# Nanobody designs against a helix-hairpin-helix domain-containing protein from Actinomycetota

Target sequence: MKKPKKSNQDLDISQAELDRYESLDREWREYGISAPARRALVDAKLYKVSDLRKISQSDLEDLHGMGKSAVARLKVLMNAKKIKFLP

Starting nanobody, numbered sequentially rather than by an antibody scheme: QVQLQESGGGLVQPGGSLRLSCAASGSISSTYDVGWYRQAPGKQRELVAAIFSNGKTIYADSVKGRFTISRDNAKNTVYLQMNSLKPEDTAVYYCTAINRGTDSEYWGQGTQVTVSS

Co-folded model of the target and the binder:
Amino acid sequence: MKKPKKSNQDLDISQAELDRYESLDREWREYGISAPARRALVDAKLYKVSDLRKISQSDLEDLHGMGKSAVARLKVLMNAKKIKFLP
Amino acid sequence: QVQLQESGGGLVQPGGSLRLSCAASGSISSTYDVGWYRQAPGKQRELVAAIFSNGKTIYADSVKGRFTISRDNAKNTVYLQMNSLKPEDTAVYYCTAINRGTDSEYWGQGTQVTVSS
């Protein structure tokens, strides 16, 4: 079974990137954020709820892989911790 | 479509406890994030506690250690146990549910909690 979207034979770099995401997205995994949304957050250098003060809501919503349900959960987390998006 | 009905509010002395209930008219167990918000006079509505569909909970810092959110999926009910109540906890408390699949958001009508000597 050639499971991956990545080309299987030539992508040691792709496995290294998967390992990188897993090393950075622990807080998001704990809250049950979907894998595409976690990759989007890590690519934007957002690793924890407090980092969301570094991005506007519109820019967050425009990230590739960021779905509406992920945004909704992130907003609940932000409200709990009194974190606001950039204006 | 889900309807939410809060109960359990009332008048209580400082240091007392109340248990709020939020009964849902349909299943909220597998695809809903549910929570409690509150709004005091002259203040913006704020999150108190949430329990996500995966079971993870989060609390506002002001209530952490005193309040506990839980859900009973068999009864389609969410609870907020509020201990060590303070006058600052006085507010209307609203139950919420957000469907993760459709992004539909539902709110109850609210129940008043008053903490006063």
């Amino acid at each position: 079974m050639k499971k991956p979207k990545k080309s299987n034979q030539d992508l040691d770099i792709s496995q290294a990137e998967l390992d990188r995401y897993e090393s950075l997205d622990r807080e998001w995994r704990e809250y049950g954020i979907s894998a595409p949304a976690r990759r989007a957050l890590v690519d934007a250098k957002l690793y924890k709820v407090s980092d969301l003060r570094k991005i506007s809501q519109s820019d967050l919503e425009d990230l590739h892989g960021m779905g509406k349900s992920a945004v909704a959960r992130l907003k609940v987390l932000m409200n709990a911790k009194k974190i606001k998006f950039l204006p | 479509q889900v309807q939410l009905q809060e109960s359990g509010g009332g008048l209580v002395q400082p240091g007392g406890s109340l248990r709020l209930s939020c009964a849902a008219s349909g299943s909220i167990s597998s695809t809903y994030d549910v929570g409690w918000y509150r709004q005091a006079p002259g203040k913006q509505r704020e999150l108190v506690a949430a329990i996500f569909s995966n079971g993870k909970t989060i609390y506002a810092d002001s209530v952490k250690g005193r309040f506990t959110i839980s859900r009973d999926n068999a009864k389609n009910t969410v609870y907020l146990q509020m201990n060590s109540l303070k006058p600052e906890d006085t507010a209307v408390y609203y139950c919420t549910a957000i469907n993760r699949g459709t992004d539909s958001e539902y709110w109850g009508q609210g129940t008043q909690v008053t903490v006063s000597s």

Every structure and binding outcome here is a computed prediction, with no measurement behind it.

## Design 1: R100->Q

The binder's R100, in CDR3, hydrogen bonds to the backbone of target S69 and rests against S69 and R73, putting two positive charges close together. With glutamine there, the design is more likely to bind, by the model, and becomes the running best.

Q100 keeps a backbone hydrogen bond with S69 and adds a hydrogen bond to R73, while binder I98 settles against target A72. A neutral amide probably helps by relieving the repulsion between the arginines.

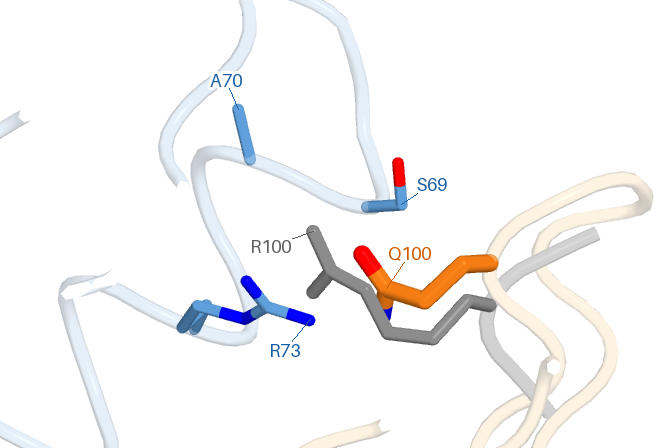
R100->Q beside target S69, A70 and R73, with the old side chain gray, the new one orange and the target's residues blue. These views use one predicted model apiece and draw its polar contacts as dashes; the text goes by what most predictions agree on, which may be fewer bonds.

## Design 2: T57->E

Binder T57, in CDR2, has no lasting contact with the target. The model rates the glutamate version more likely to bind, so the running best now carries Q100 and E57.

E57 makes no steady contact either, and the packing of I98 on target A72 is lost. Extra negative charge may suit a target rich in lysine and arginine, but the contacts do not explain the gain.

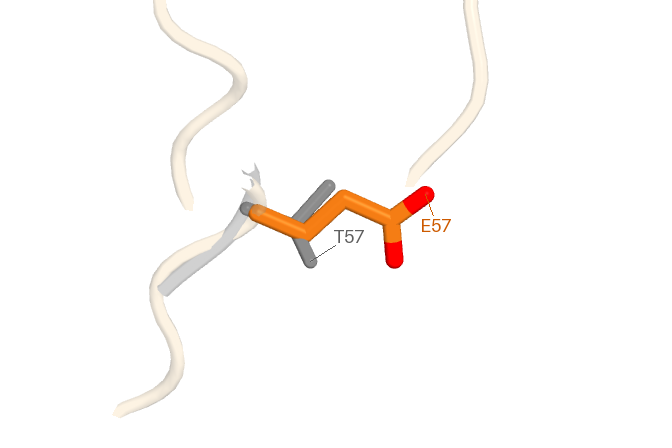
T57->E, with no target residue near enough to draw.

## Design 3: F52->Q

The ring of binder F52, in CDR2, lies against target Y31, R73, V76 and L77. This replacement leaves the design less likely to bind than the running best, by the model.

Q52 hydrogen bonds to the backbone of Y31 and still leans on R73, but loses V76 and L77. Binder K64 also ends up near the like charge of target K81. The new hydrogen bond probably cannot repay the lost hydrophobic packing.

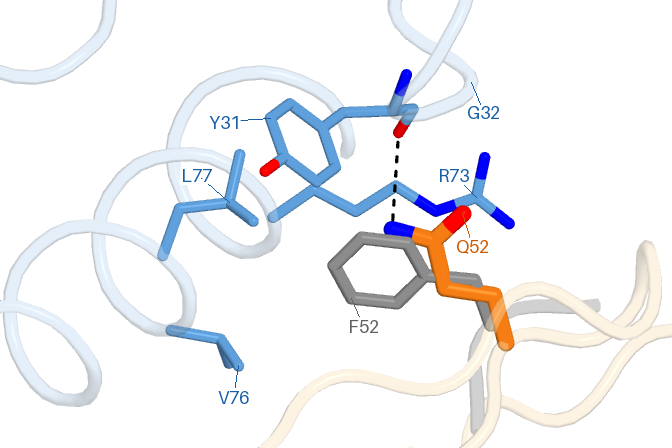
F52->Q among target Y31, G32, R73, V76 and L77.

## Design 4: D33->V

In CDR1, binder D33 forms a salt bridge with target R73. With valine in its place, the model finds the design far less likely to bind.

No reliable bound structure emerges. Valine offers the arginine neither a countercharge nor a side-chain hydrogen bond, which suggests that the salt bridge anchors the interface.

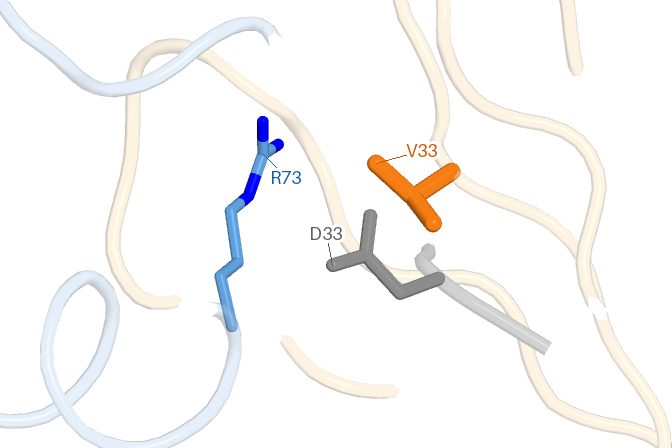
D33->V next to target R73.

## Design 5: N54->K and N99->Y

Binder N54, in CDR2, only grazes target E30, Y31, G32 and R73, and N99, in CDR3, has no steady partner. Together, the replacements make the design less likely to bind, by the model.

K54 retains just a light touch on R73, and Y99 brushes S69. A positive charge near R73 could be the problem, but the two effects cannot be separated here.

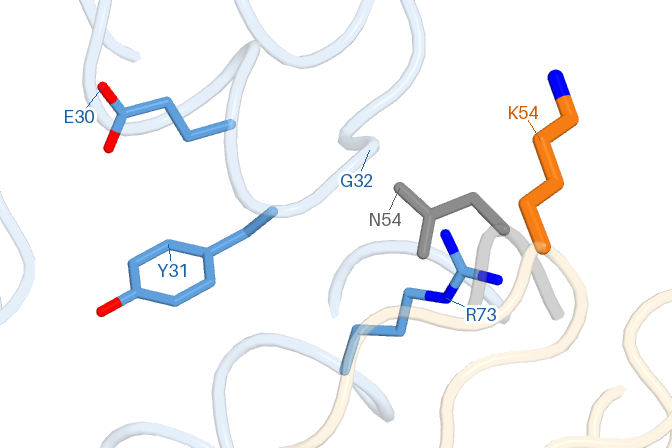
N54->K near target E30, Y31, G32 and R73.

## Design 6: N54->R

This time binder N54, with its light contacts around target Y31 and R73, changes alone. The prediction is again a design less likely to bind than the running best.

R54 holds no steady contact, although binder Q100 packs against R73. Taken with the lysine result, this suggests that a long, positive side chain fits poorly beside R73.

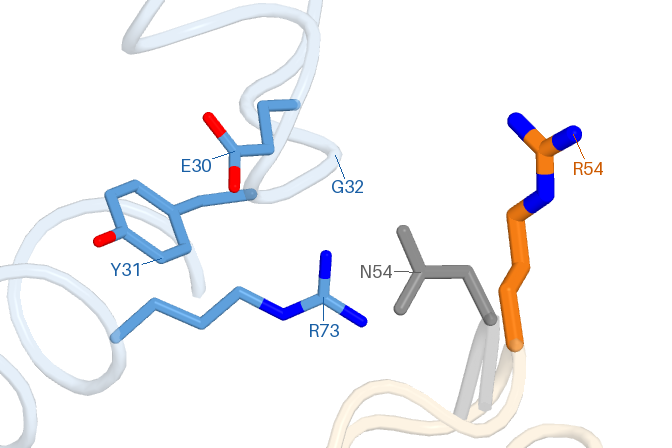
N54->R with target E30, Y31, G32 and R73.

## Design 7: F52->N and N54->L

Binder F52 covers target Y31, R73, V76 and L77, with N54 at the edge of that patch. By the model, this pair is far less likely to bind.

The nanobody cannot be placed with confidence. Given design 3, trading the ring for a small polar group is a plausible cause, though leucine may contribute.

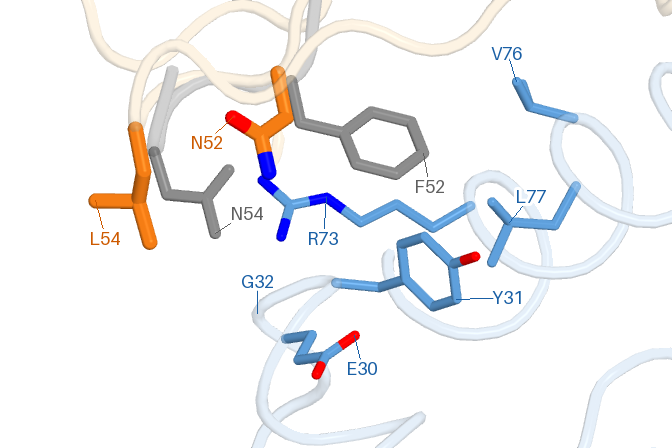
F52->N and N54->L laid onto the running best's pose, with target E30, Y31, G32, R73, V76 and L77.

## Design 8: D33->V and F52->Y

These replacements affect the binder's salt bridge to target R73 and its ring against Y31, R73, V76 and L77. The design comes out far less likely to bind in the model.

Its binding position is uncertain. D33->V had that effect alone, so we learn little about tyrosine at 52, except that it does not compensate.

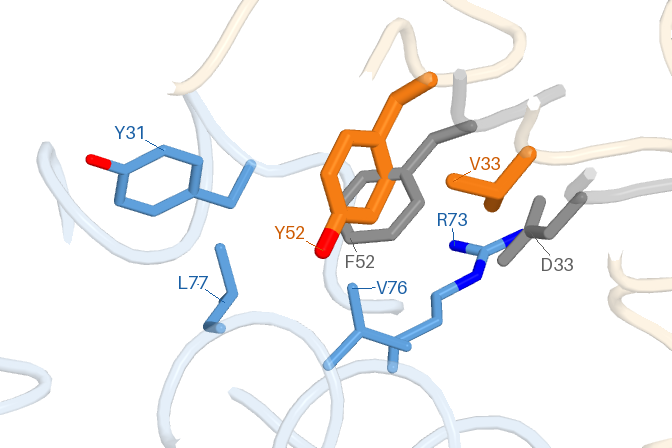
F52->Y and D33->V with target Y31, R73, V76 and L77.

## Design 9: S53->P and Q100->L

Binder S53, in CDR2, hydrogen bonds to target R73, while Q100 only skims S69 and R73 in the running best. The model judges the combination far less likely to bind.

P53 merely brushes R73, and L100 keeps the same faint contacts as glutamine. Proline removes the hydroxyl and restricts the backbone, making it a reasonable suspect, but neither replacement is tested alone.

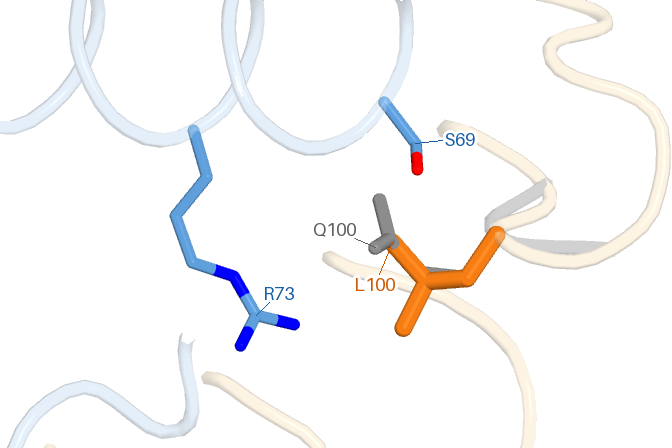
Q100->L beside target S69 and R73.

## Design 10: F52->L

Leucine keeps binder position 52 hydrophobic, where phenylalanine contacts target Y31, R73, V76 and L77. The resulting design is less likely to bind, by the model.

L52 packs against Y31 and R73 but, like glutamine, misses V76 and L77. Binder Q100 gains packing on R73. Hydrophobicity alone seems insufficient, and spanning the patch probably takes a broad ring.

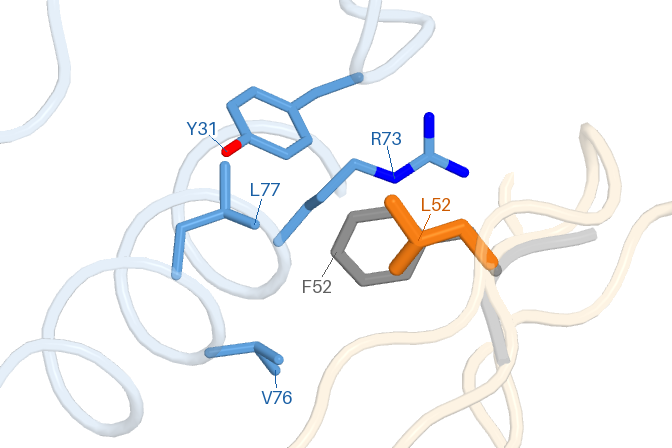
F52->L among target Y31, R73, V76 and L77.

## Design 11: N99->V

Binder N99 has no consistent contact with the target. With valine, the design is about as likely to bind, by the model, and the running best stays.

V99 also stays clear of the target, which probably explains the tolerance. Neighbouring I98 regains its packing on target A72, with no evident benefit.

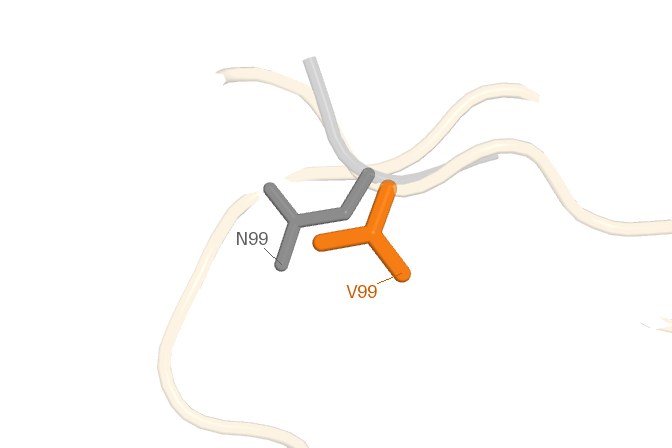
N99->V, with no target residue within drawing range.

## Design 12: D33->Y and Q100->R

Binder D33 pairs with target R73, and Q100 lightly touches S69 and R73. Replacing both gives a design the model considers far less likely to bind.

There is no trustworthy pose to inspect. R73 loses its acidic partner while the arginine at binder position 100 returns, and designs 1 and 4 suggest that both hurt.

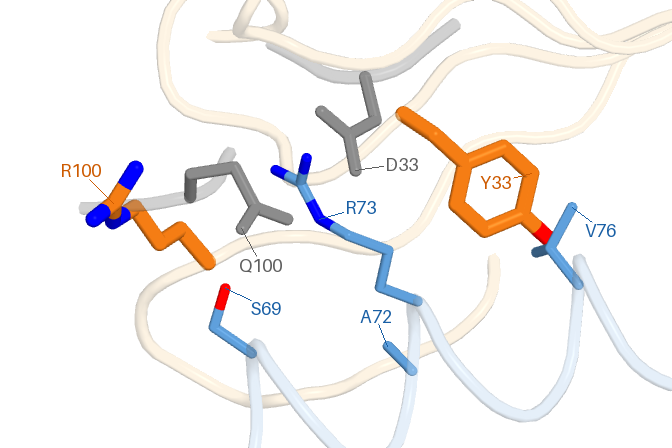
D33->Y and Q100->R with target S69, A72, R73 and V76.

## Design 13: G101->D

Binder G101, in CDR3, makes no steady target contact. Aspartate leaves the design neither more nor less likely to bind, by the model, and is not kept.

D101 finds no partner either. Added negative charge, then, is not predicted to help everywhere.

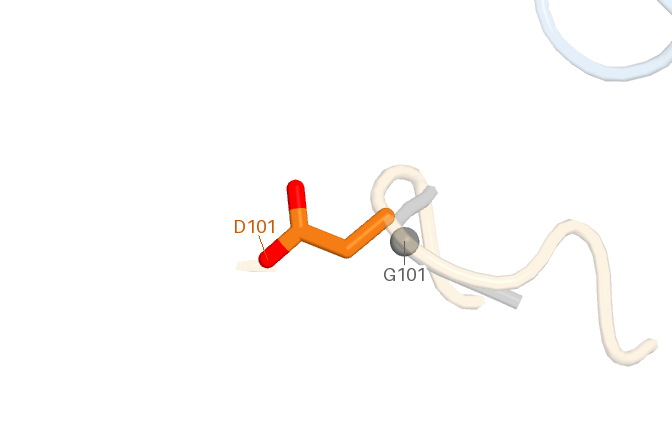
G101->D, with no target residue close enough to show.

## Design 14: S53->D and I98->M

Binder S53 hydrogen bonds to target R73, and I98, in CDR3, just reaches A72. By the model, the design with both replacements is less likely to bind.

D53 forms a salt bridge with R73, while M98 still only grazes A72, so the contacts do not account for the drop. A second acid might compete with binder D33, but methionine could equally be responsible.

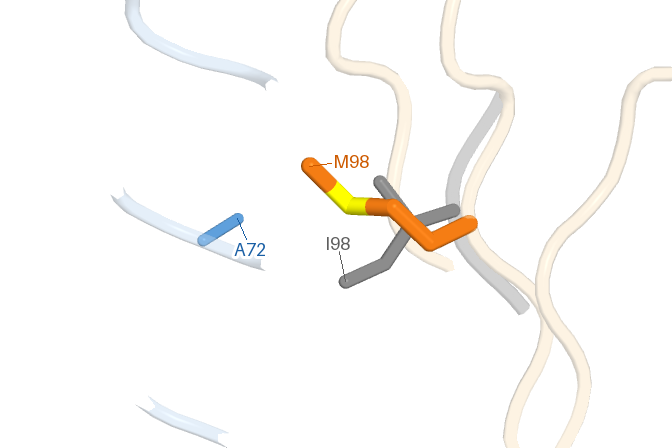
I98->M next to target A72.

## Design 15: I58->V

Binder I58, in CDR2, sits against target Y31 and L77. Shortened to valine, it gives a design about as likely to bind in the model, so the running best is unchanged.

V58 keeps L77 and lets go of Y31. That contact appears dispensable, perhaps because binder F52 also covers Y31.

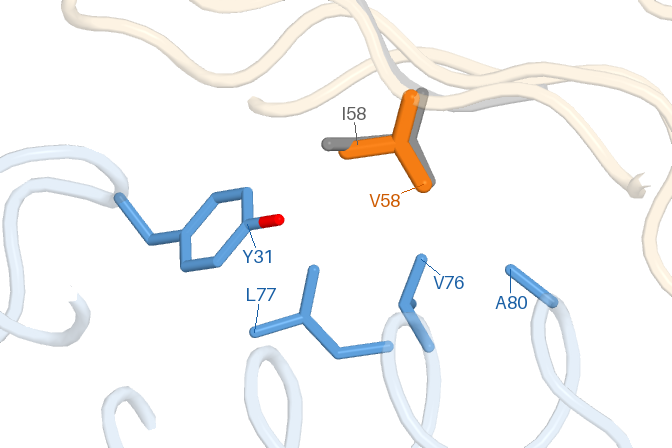
I58->V near target Y31, V76, L77 and A80.

## Design 16: I58->V and I98->F

Binder I58 contacts target Y31 and L77, whereas I98 makes only glancing contact with A72. This pair is more likely to bind, by the model, and becomes the running best.

V58 again holds only L77, and F98 packs against S69 and A72. Since valine alone made little difference, phenylalanine probably supplies the gain. These small target side chains plausibly leave room for a flat ring to lie along the helix.

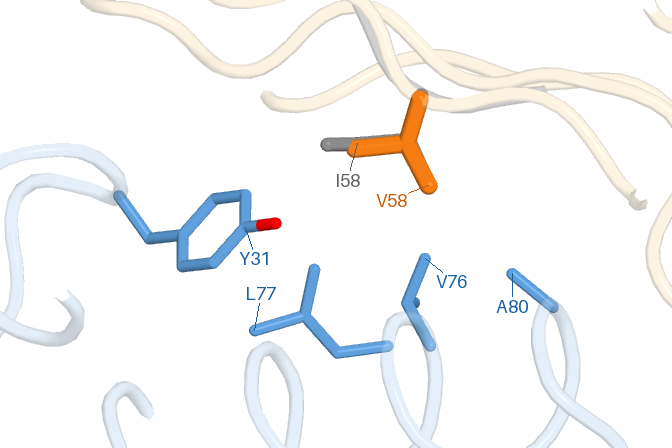
I58->V with target Y31, V76, L77 and A80.

## What this target wants from a binder

The best design overall is design 16, carrying T57->E, I58->V, I98->F and R100->Q. By the model, it is far more likely to bind than the starting nanobody, and its interface is confidently predicted.

Final sequence: QVQLQESGGGLVQPGGSLRLSCAASGSISSTYDVGWYRQAPGKQRELVAAIFSNGKEVYADSVKGRFTISRDNAKNTVYLQMNSLKPEDTAVYYCTAFNQGTDSEYWGQGTQVTVSS

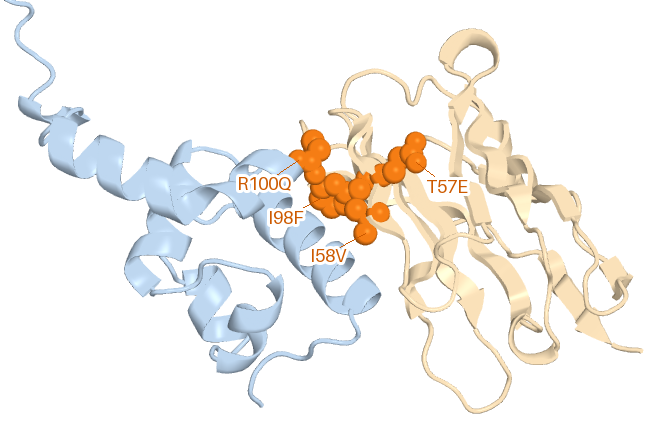
The whole final complex, with the target pale blue, the binder pale orange and the side chains that differ from the start as orange spheres.

The predictions favor building around target R73, with a salt bridge from binder D33, a hydrogen bond from S53 and neutral glutamine rather than arginine at 100. They favor phenylalanine at binder 52 to span target Y31, R73, V76 and L77, and probably another at 98 over S69 and A72. Either isoleucine or valine serves at 58, against target L77. Glutamate at 57 is favored for reasons the contacts leave open, while 99 and 101 tolerate valine and aspartate, respectively.

Other binder residues complete the predicted interface but are never varied. Framework E46 forms a salt bridge with target K82, and framework L47 packs on V76, N79 and A80, with a backbone hydrogen bond to N79. Binder K56 rests on target Y31, and D103 on K68.

The predictions argue against removing the acid at 33, shrinking the ring at 52, or placing positive charge near R73 at 54 or 100. Proline and aspartate at 53 also look unpromising, though each is seen only alongside another replacement.